The target was an archaeal oxidized purine nucleoside triphosphate hydrolase.

Target sequence: MIQKAEVQTLLYLLKQNEVLLIEKKRGLGKGFFNGVGGKVHENESIEEAIIRECIEEIKVLPKNIEWKALLEFINKTNKGNEFFYVHVFTCKEWEGIPEETEEAKPFWFKITEIPFDKMWEDDKYWLPHVLEGKKLFASFEFRDWKLEKGKVFFIGEINELGNKRVQKCRNSKAFSL

Starting minibinder sequence: RYFPIEELLFIAEALLTELKETPDSEESREGIKALEKALAYLEKREASDDDDDDDDDEEKAEKIVEVFRKVMRYLME

A model of the two together, with the target as the first chain:
């Protein structure tokens, strides 16, 4: 049975060698560290959703956000499969100072000290590459929110002959757990 | 839901490239055909000076993402 895909956003604030993660206070990811983000509502754009979530969760207005990845998630359950997609963005410029809210508590981590053990299992397979500036597409299969397998496609380089769409998959990596 | 044309183009090209490197099969041929059709649509949409965001485009984007999902499942087998 084909299900309608849900769309979500993730935003990572970057400064020097650090990334902002939030500890979620409620919802499916409660107690885990994640990027700022959430579901895209019916009457808003992806960028509007990023801005809304960033203000709601940490009281910051992000500036000059940059797309980095599309993630596909398939979660297998006894009631059927769930599909959702996450657009991943970074930004290095914002107005305001990140602060704790009822939704989340922000923390700065050095990119070499990201607490993957307290994050969704897939993050270690893609987040380091995004933080290095790489763009990617990835698909992850879960069963009852336990990661079973995934595949990451890197969107590598722009063709210097002027073709804007010649960013090609240079490599892909697959795994099964 | 909203999927920017540029993102869909990147993904379609990546999947098509990967799929063409798999052994020939009915599934791979069907996937290649579907991805080529999607690319043709997406390239036409990107090339037009298109400033309208109508429901027909969103519906087609969702169908393209459905193709991506099916091809990805095949590639991950």
């Amino acid at each position: 049975m084909i299900q309608k895909a849900e769309v979500q956003t993730l935003l990572y604030l970057l400064k020097q060698n650090e990334v902002l993660l939030i500890e979620k206070k409620r919802g499916l990811g409660k107690g885990f560290f994640n990027g700022v983000g959430g579901k895209v509502h019916e009457n808003e754009s992806i960028e509007e959703a990023i801005i809304r979530e960033c203000i709601e969760e940490i009281k910051v207005l992000p500036k000059n956000i940059e797309w980095k990845a599309l993630l596909e998630f398939i979660n297998k359950t006894n009631k059927g499969n769930e599909f959702f997609y996450v657009h991943v963005f970074t930004c290095k410029e914002w107005e305001g100072i990140p602060e704790e809210t009822e939704e989340a508590k922000p923390f700065w981590f050095k990119i070499t000290e990201i607490p993957f053990d307290k994050m969704w299992e897939d993050d270690k397979y893609w987040l380091p590459h995004v933080l290095e500036g790489k763009k990617l597409f990835a698909s992850f299969e879960f069963r009852d929110w336990k990661l079973e397998k995934g595949k990451v496609f890197f969107i590598g380089e722009i063709n210097e002959l002027g073709n804007k769409r010649v960013q090609k998959c240079r490599n892909s990596k697959a795994f099964s757990l | 839901r909203y999927f920017p044309i540029e993102e869909l183009l990147f993904i379609a090209e990546a999947l098509l490239t990967e799929l063409k490197e798999t052994p020939d099969s009915e599934e791979s041929r069907e996937g290649i055909k579907a991805l080529e059709k999607a690319l043709a649509y997406l390239e036409k949409r990107e090339a037009s000076d298109d400033d309208d965001d109508d429901d027909d485009d969103e519906e087609k984007a969702e169908k393209i993402v459905e193709v991506f999902r099916k091809v990805m499942r095949y590639l991950m087998e």

Binding was never measured; all the structures and effects described here were computed.

The first mutant, V65F, enlarged a valine in the binder's third helix that rested against target Y85. It ranked worse than the starting design, which remained the running best. The new ring reached target L70 as well as Y85, but binder F3 lost its hold on Y85, suggesting that the extra bulk crowded a neighbor.

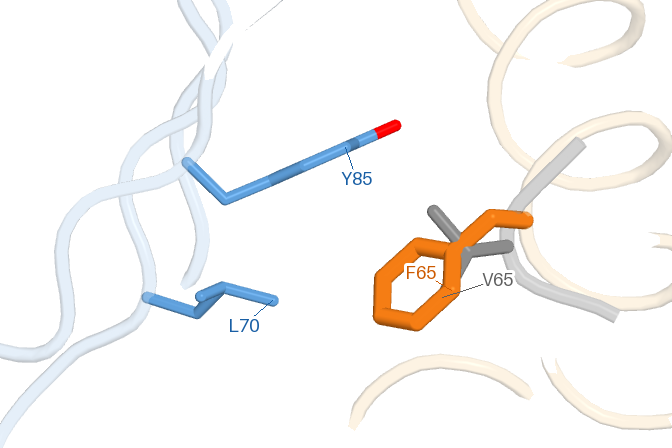
V65F is shown with target L70 and Y85, the old side chain in gray, the new one in orange and the target's residues in blue. Dashes in these pictures mark polar contacts in a single prediction; the text goes by what most predictions agree on, which may be fewer bonds.

E7V replaced a glutamate in the first helix that lay against target W67 and hydrogen-bonded to both W67 and H87. This replacement was predicted to strengthen binding and entered the running best. Valine gave up the hydrogen bonds but still touched W67, while binder F10 gained a contact with target I158. A nonpolar group probably suited this patch better than a carboxylate, which is costly to strip of water.

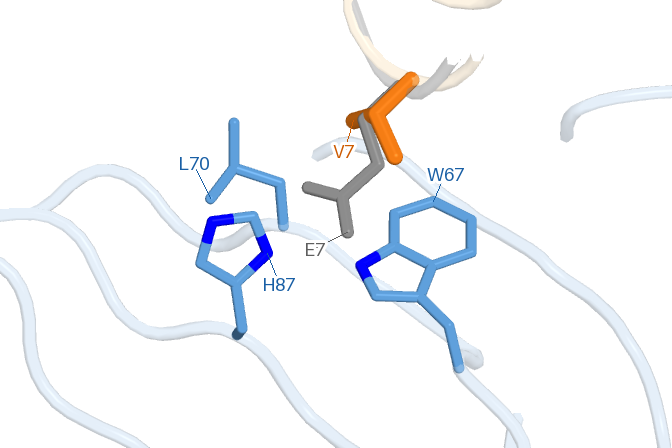
E7V is shown with target W67, L70 and H87.

Farther along that helix, E18F removed a glutamate that formed a salt bridge with target K151, a hydrogen bond with S172 and a nonpolar contact with F153. Predicted binding weakened sharply, and the mutant was dropped. Phenylalanine touched F153 and S172, but binder M72 and L75 both lost contact with K151. The rigid ring may have disturbed the packing nearby.

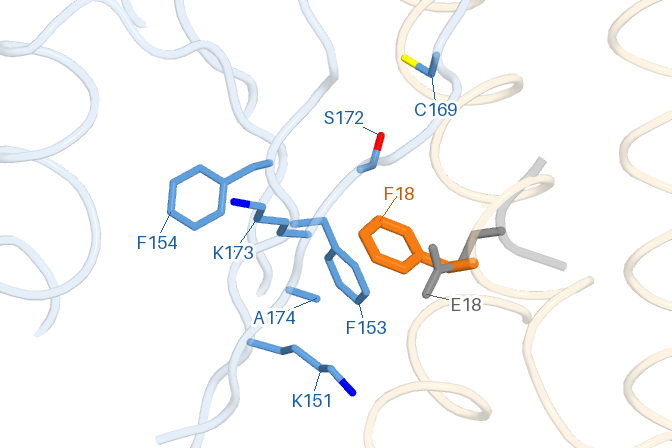
E18F is shown among target residues including K151, F153 and S172.

Y2L+E46R altered two separate sites. Y2, in the binder's opening loop, touched target V7 and V40, hydrogen-bonded to the backbone of H41 and used its own backbone to bond with H87; binder E46, in the second helix, formed a salt bridge with target R165. The pair ranked better, and both replacements were carried forward. Leucine kept tyrosine's contacts except the bond to H41, whereas R46 found no lasting partner. Neither lost polar interaction seemed essential, but the gain could not be assigned to either replacement alone.

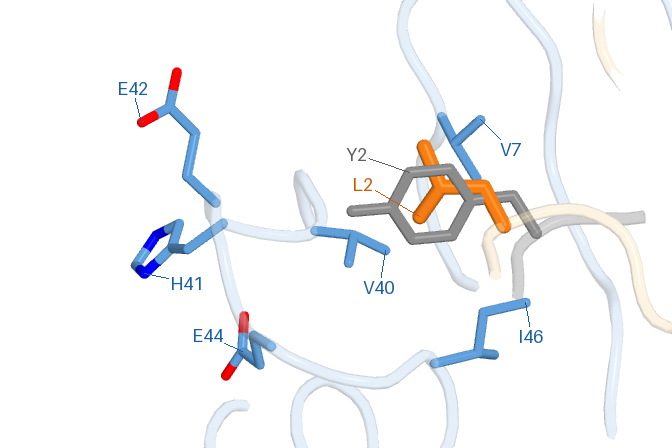
Y2L is shown among target residues including V7, V40 and H41.

V65A shrank the valine lying against target Y85. It was expected to hurt considerably and was not kept. Alanine scarcely reached Y85, and other contacts disappeared too: binder L2 with target V40, binder F3 with target V7, and binder R69 with target I74. With both a larger and a smaller side chain faring worse, this site appeared to need a close fit.

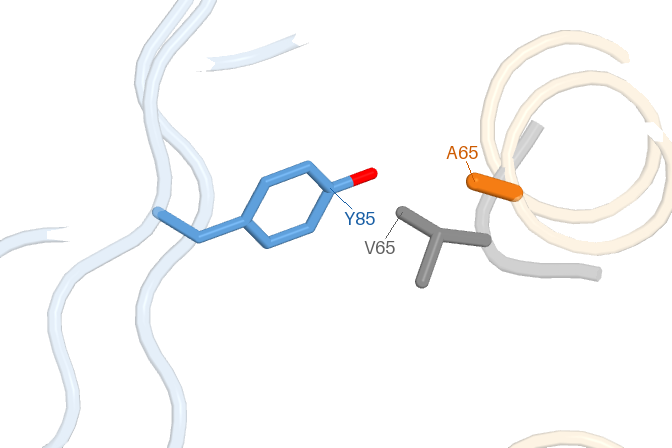
V65A is shown with target Y85.

V7A trimmed the binder's recently introduced valine, which by now touched target W67 and L70. The mutant ranked below the running best, so valine stayed. Alanine retained W67 but lost L70, implying that the position needed enough hydrocarbon to cover the patch as well as freedom from charge.

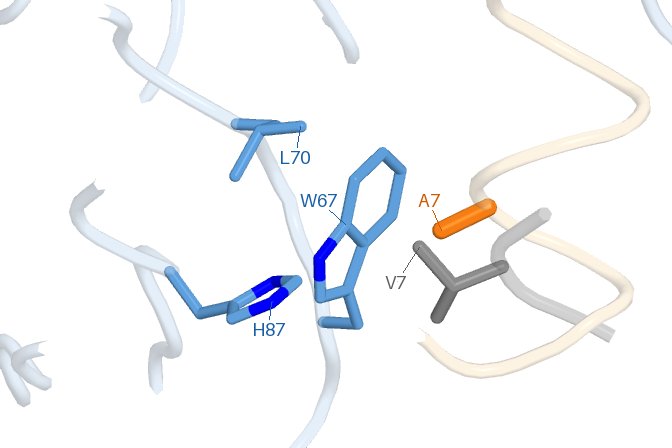
V7A is shown with target W67, L70 and H87.

E18F+M72W introduced two aromatic rings. Binder E18 touched target F153 and was salt-bridged to K151, while M72, in the third helix, lay across target F137, S139, K151 and F153. The combination was predicted to destabilize the complex severely and was discarded. No reliable binding arrangement emerged. Because E18F had already fared badly alone, tryptophan's own effect remained unknown.

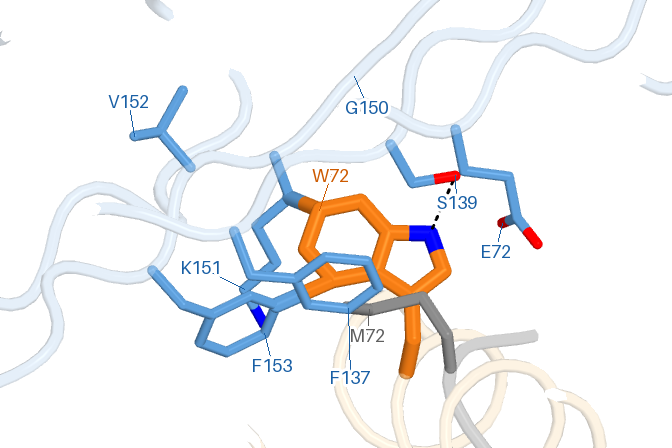
M72W is shown among target residues including F137, S139, K151 and F153.

I11M put a flexible side chain in place of a first-helix isoleucine that contacted target L70 and F137. Predicted binding was essentially unchanged, and the running best kept isoleucine. Methionine reached the same partners; elsewhere, binder M76 gained target S139 and binder M72 lost target K151. Either nonpolar shape apparently served here.

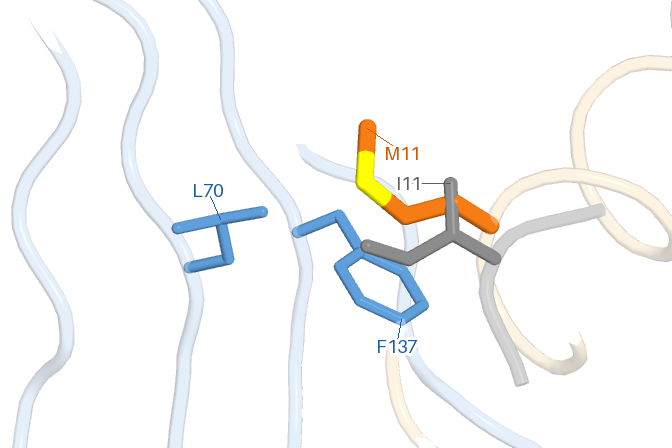
I11M is shown with target L70 and F137.

E18K reversed the charge of the glutamate that touched target F153 and paired with K151. It was predicted to boost binding and became part of the running best. Lysine kept only the F153 contact, and the binder shifted: its I11, A14 and D55 gained target W67, I155 and K4, respectively, while its F3, L15 and R69 lost target L70, F137 and F83. The benefit may have come from this new seating. Since lysine also gave up the salt bridge, that loss alone was unlikely to explain the earlier E18F result.

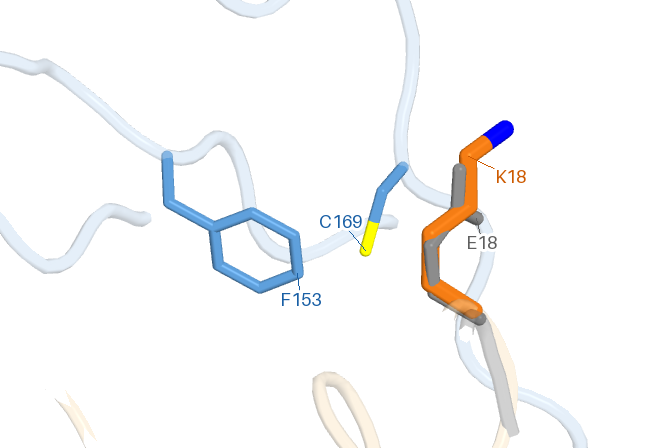
E18K is shown with target F153 and C169, with the old binder superimposed on the new pose.

In L2I+R73Y, the loop leucine being replaced touched target V7 and V40 and bonded through its backbone to H87; the third-helix arginine lay against target K151 and formed a salt bridge with E141. This mutant ranked far worse and was set aside. Isoleucine lost V40, tyrosine offered E141 a neutral hydrogen bond, and binder D55 lost its salt bridge with target K4. Poorer loop packing, lost charge pairing or both could have been responsible.

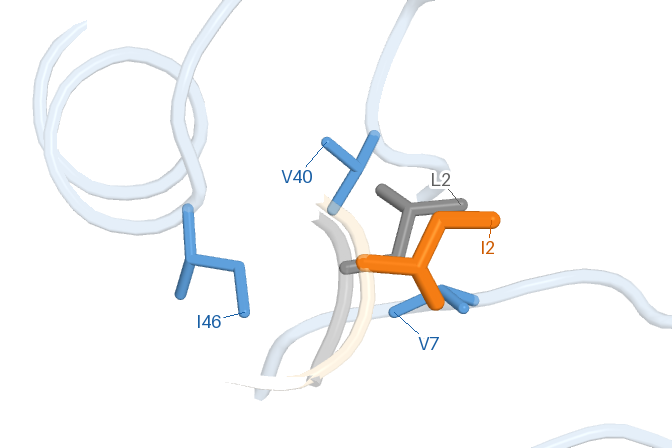
L2I is shown with target V7, V40 and I46.

L15M+M72F changed two binder residues that shared target F153, with M72 also touching F137, S139 and K151. The pair was predicted to diminish binding greatly, leaving the running best as it was. M15 added target F137 and F72 added V152, yet the binder moved, separating its P4 from target I46 and its D55 from target K4. Local gains may have come at the expense of the overall fit, though neither replacement was tested alone.

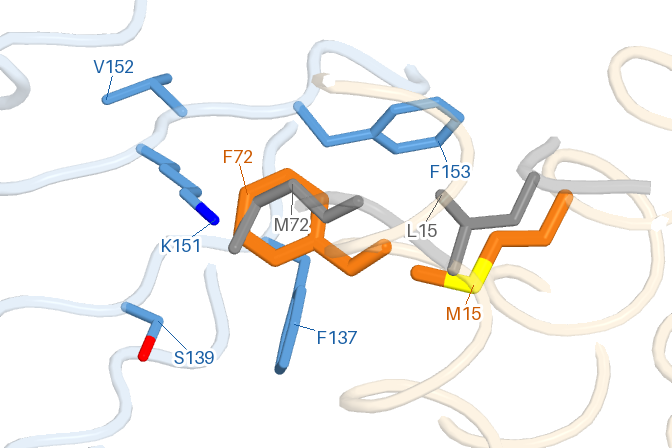
M72F and L15M are shown with target F137, S139, K151, V152 and F153.

L2F+V65F replaced the leucine contacting target V7, V40 and H87, together with the valine now touching target Y85 and F137. The mutant ranked far below the running best and was not retained. It could not be placed on the target with confidence. Crowding at position 65 was plausible given the first mutant, but the part played by L2F was unresolved.

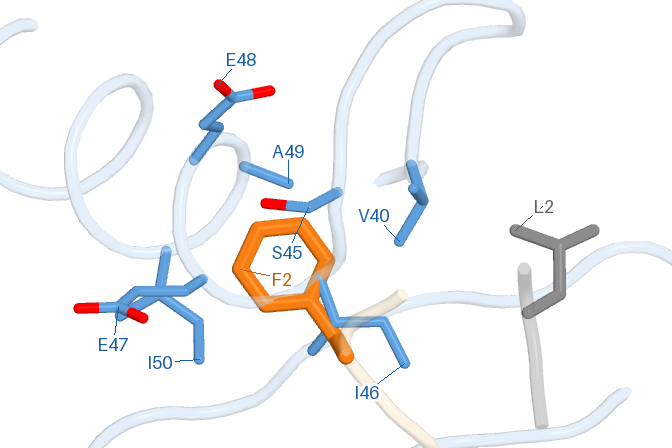
L2F is shown near target residues including V40 and I46, with the mutant superimposed on the earlier design's pose.

F3Y added a hydroxyl group to the loop phenylalanine that sat against target V7 and Y85. The replacement was expected to hurt badly, so phenylalanine stayed. With no dependable pose, there were no contacts to explain the result, although a hydroxyl forced into a snug nonpolar site would be costly.

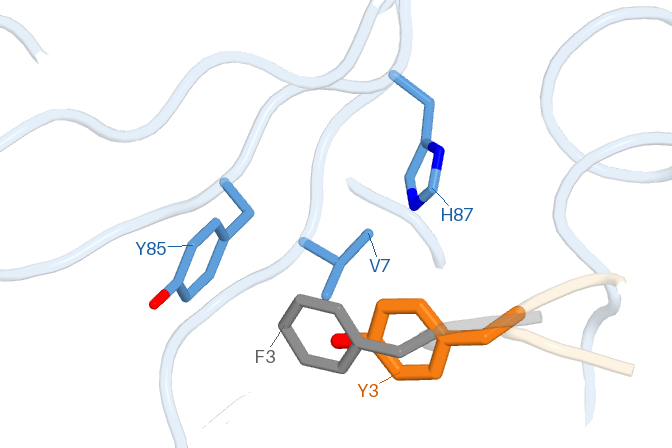
F3Y is shown with target V7, Y85 and H87.

V65F was then tried alone in the running best, where the valine contacted target Y85 and F137. Predicted binding fell steeply, and the mutant was rejected. The binder shifted, leaving F65 against target H87 instead. Despite new contacts elsewhere, binder L2 lost target V7, V40 and its backbone bond to H87. Again the ring seemed too large, this time dislodging the opening loop.

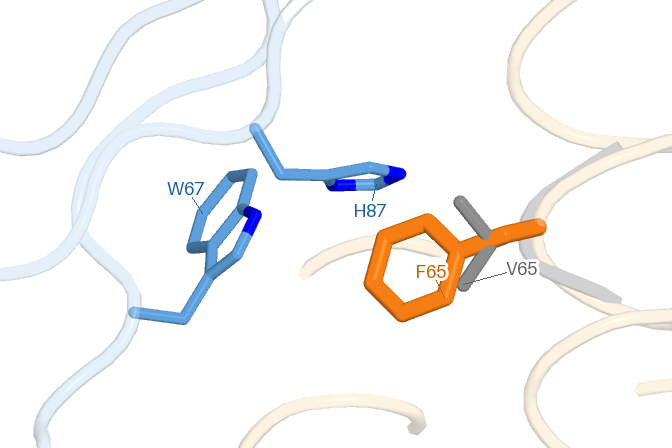
V65F is shown with target W67 and H87, with the old binder superimposed on the new pose.

L2I+I11L swapped two side chains for their isomers. Binder L2 contacted target V7, V40 and H87, and binder I11 now touched target W67, L70, F137 and I155. A large destabilization of the complex was predicted, and neither replacement was kept. No trustworthy pose was found. Branching may have mattered even at constant size; L2I had now appeared in two poorly ranked pairs, but was never isolated.

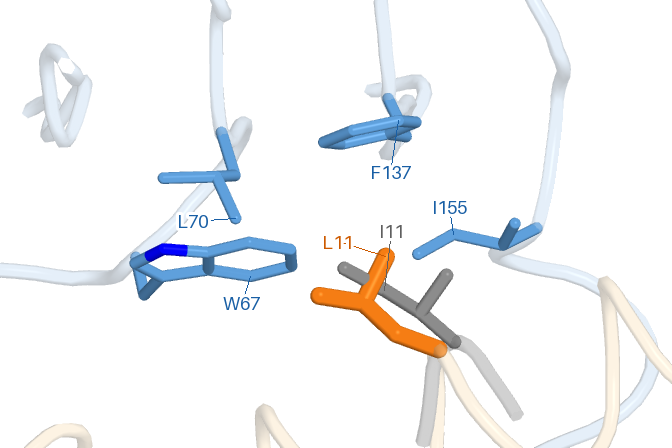
I11L is shown with target W67, L70, F137 and I155.

R1F replaced the binder's N-terminal arginine, which only grazed target I46. It ranked much worse and was dropped. Phenylalanine made no persistent target contact, and the binder shifted, its F10 and I11 losing target W67 and its D55 losing target K4. The contacts did not explain why so peripheral a residue mattered this much.

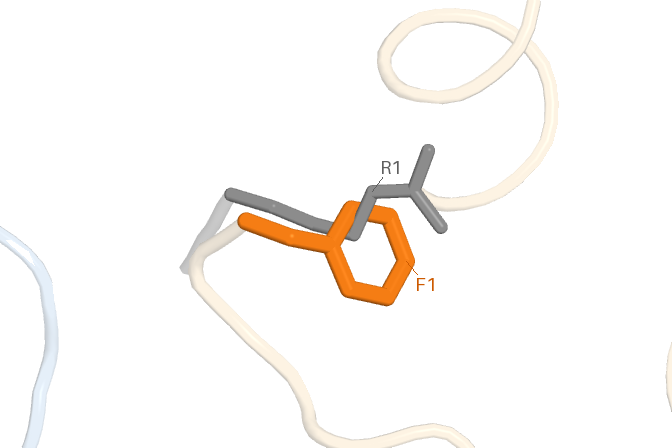
R1F is shown with no target residue close enough to be drawn.

The best design overall carried Y2L+E7V+E18K+E46R. It ranked far better than the starting design, and its interface was predicted with confidence.

Final minibinder sequence: RLFPIEVLLFIAEALLTKLKETPDSEESREGIKALEKALAYLEKRRASDDDDDDDDDEEKAEKIVEVFRKVMRYLME

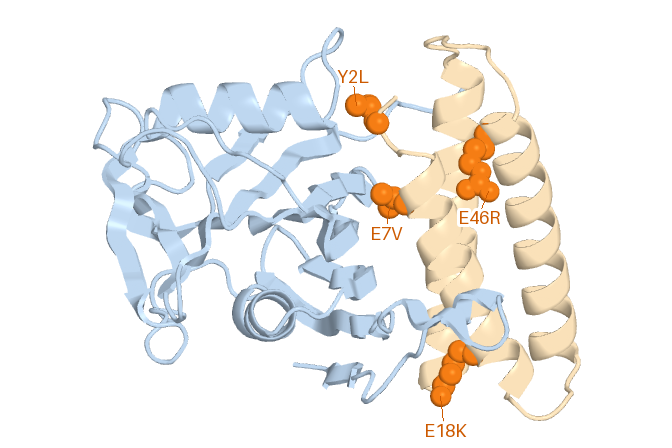
The final complex is shown with the target in pale blue, the binder in pale orange and the side chains that differ from the start as orange spheres.

For this target, the predictions favored closely fitted nonpolar side chains against its strands. Binder position 7 did best with valine against target W67, and position 11 accepted isoleucine or methionine against target L70 and F137. Binder position 65 favored valine over both alanine and phenylalanine beside target Y85. In the opening loop, the preferred residues were R1, L2 against target V7 and V40, and F3, without a hydroxyl, against target V7 and Y85. Beside target F153, binder position 18 favored lysine over glutamate and especially over phenylalanine.

The best model also placed binder F10 against target W67, I155 and I158, and binder M72 across target F137 and F153. Binder D55 and E58 formed salt bridges with target K4, binder R69 with target E72, and binder R73 with target E141, although none of these residues was varied alone. Above all, the predictions argued against adding aromatic bulk, since every mutant that introduced a ring ranked worse, and against shrinking either of the binder's interface valines to alanine.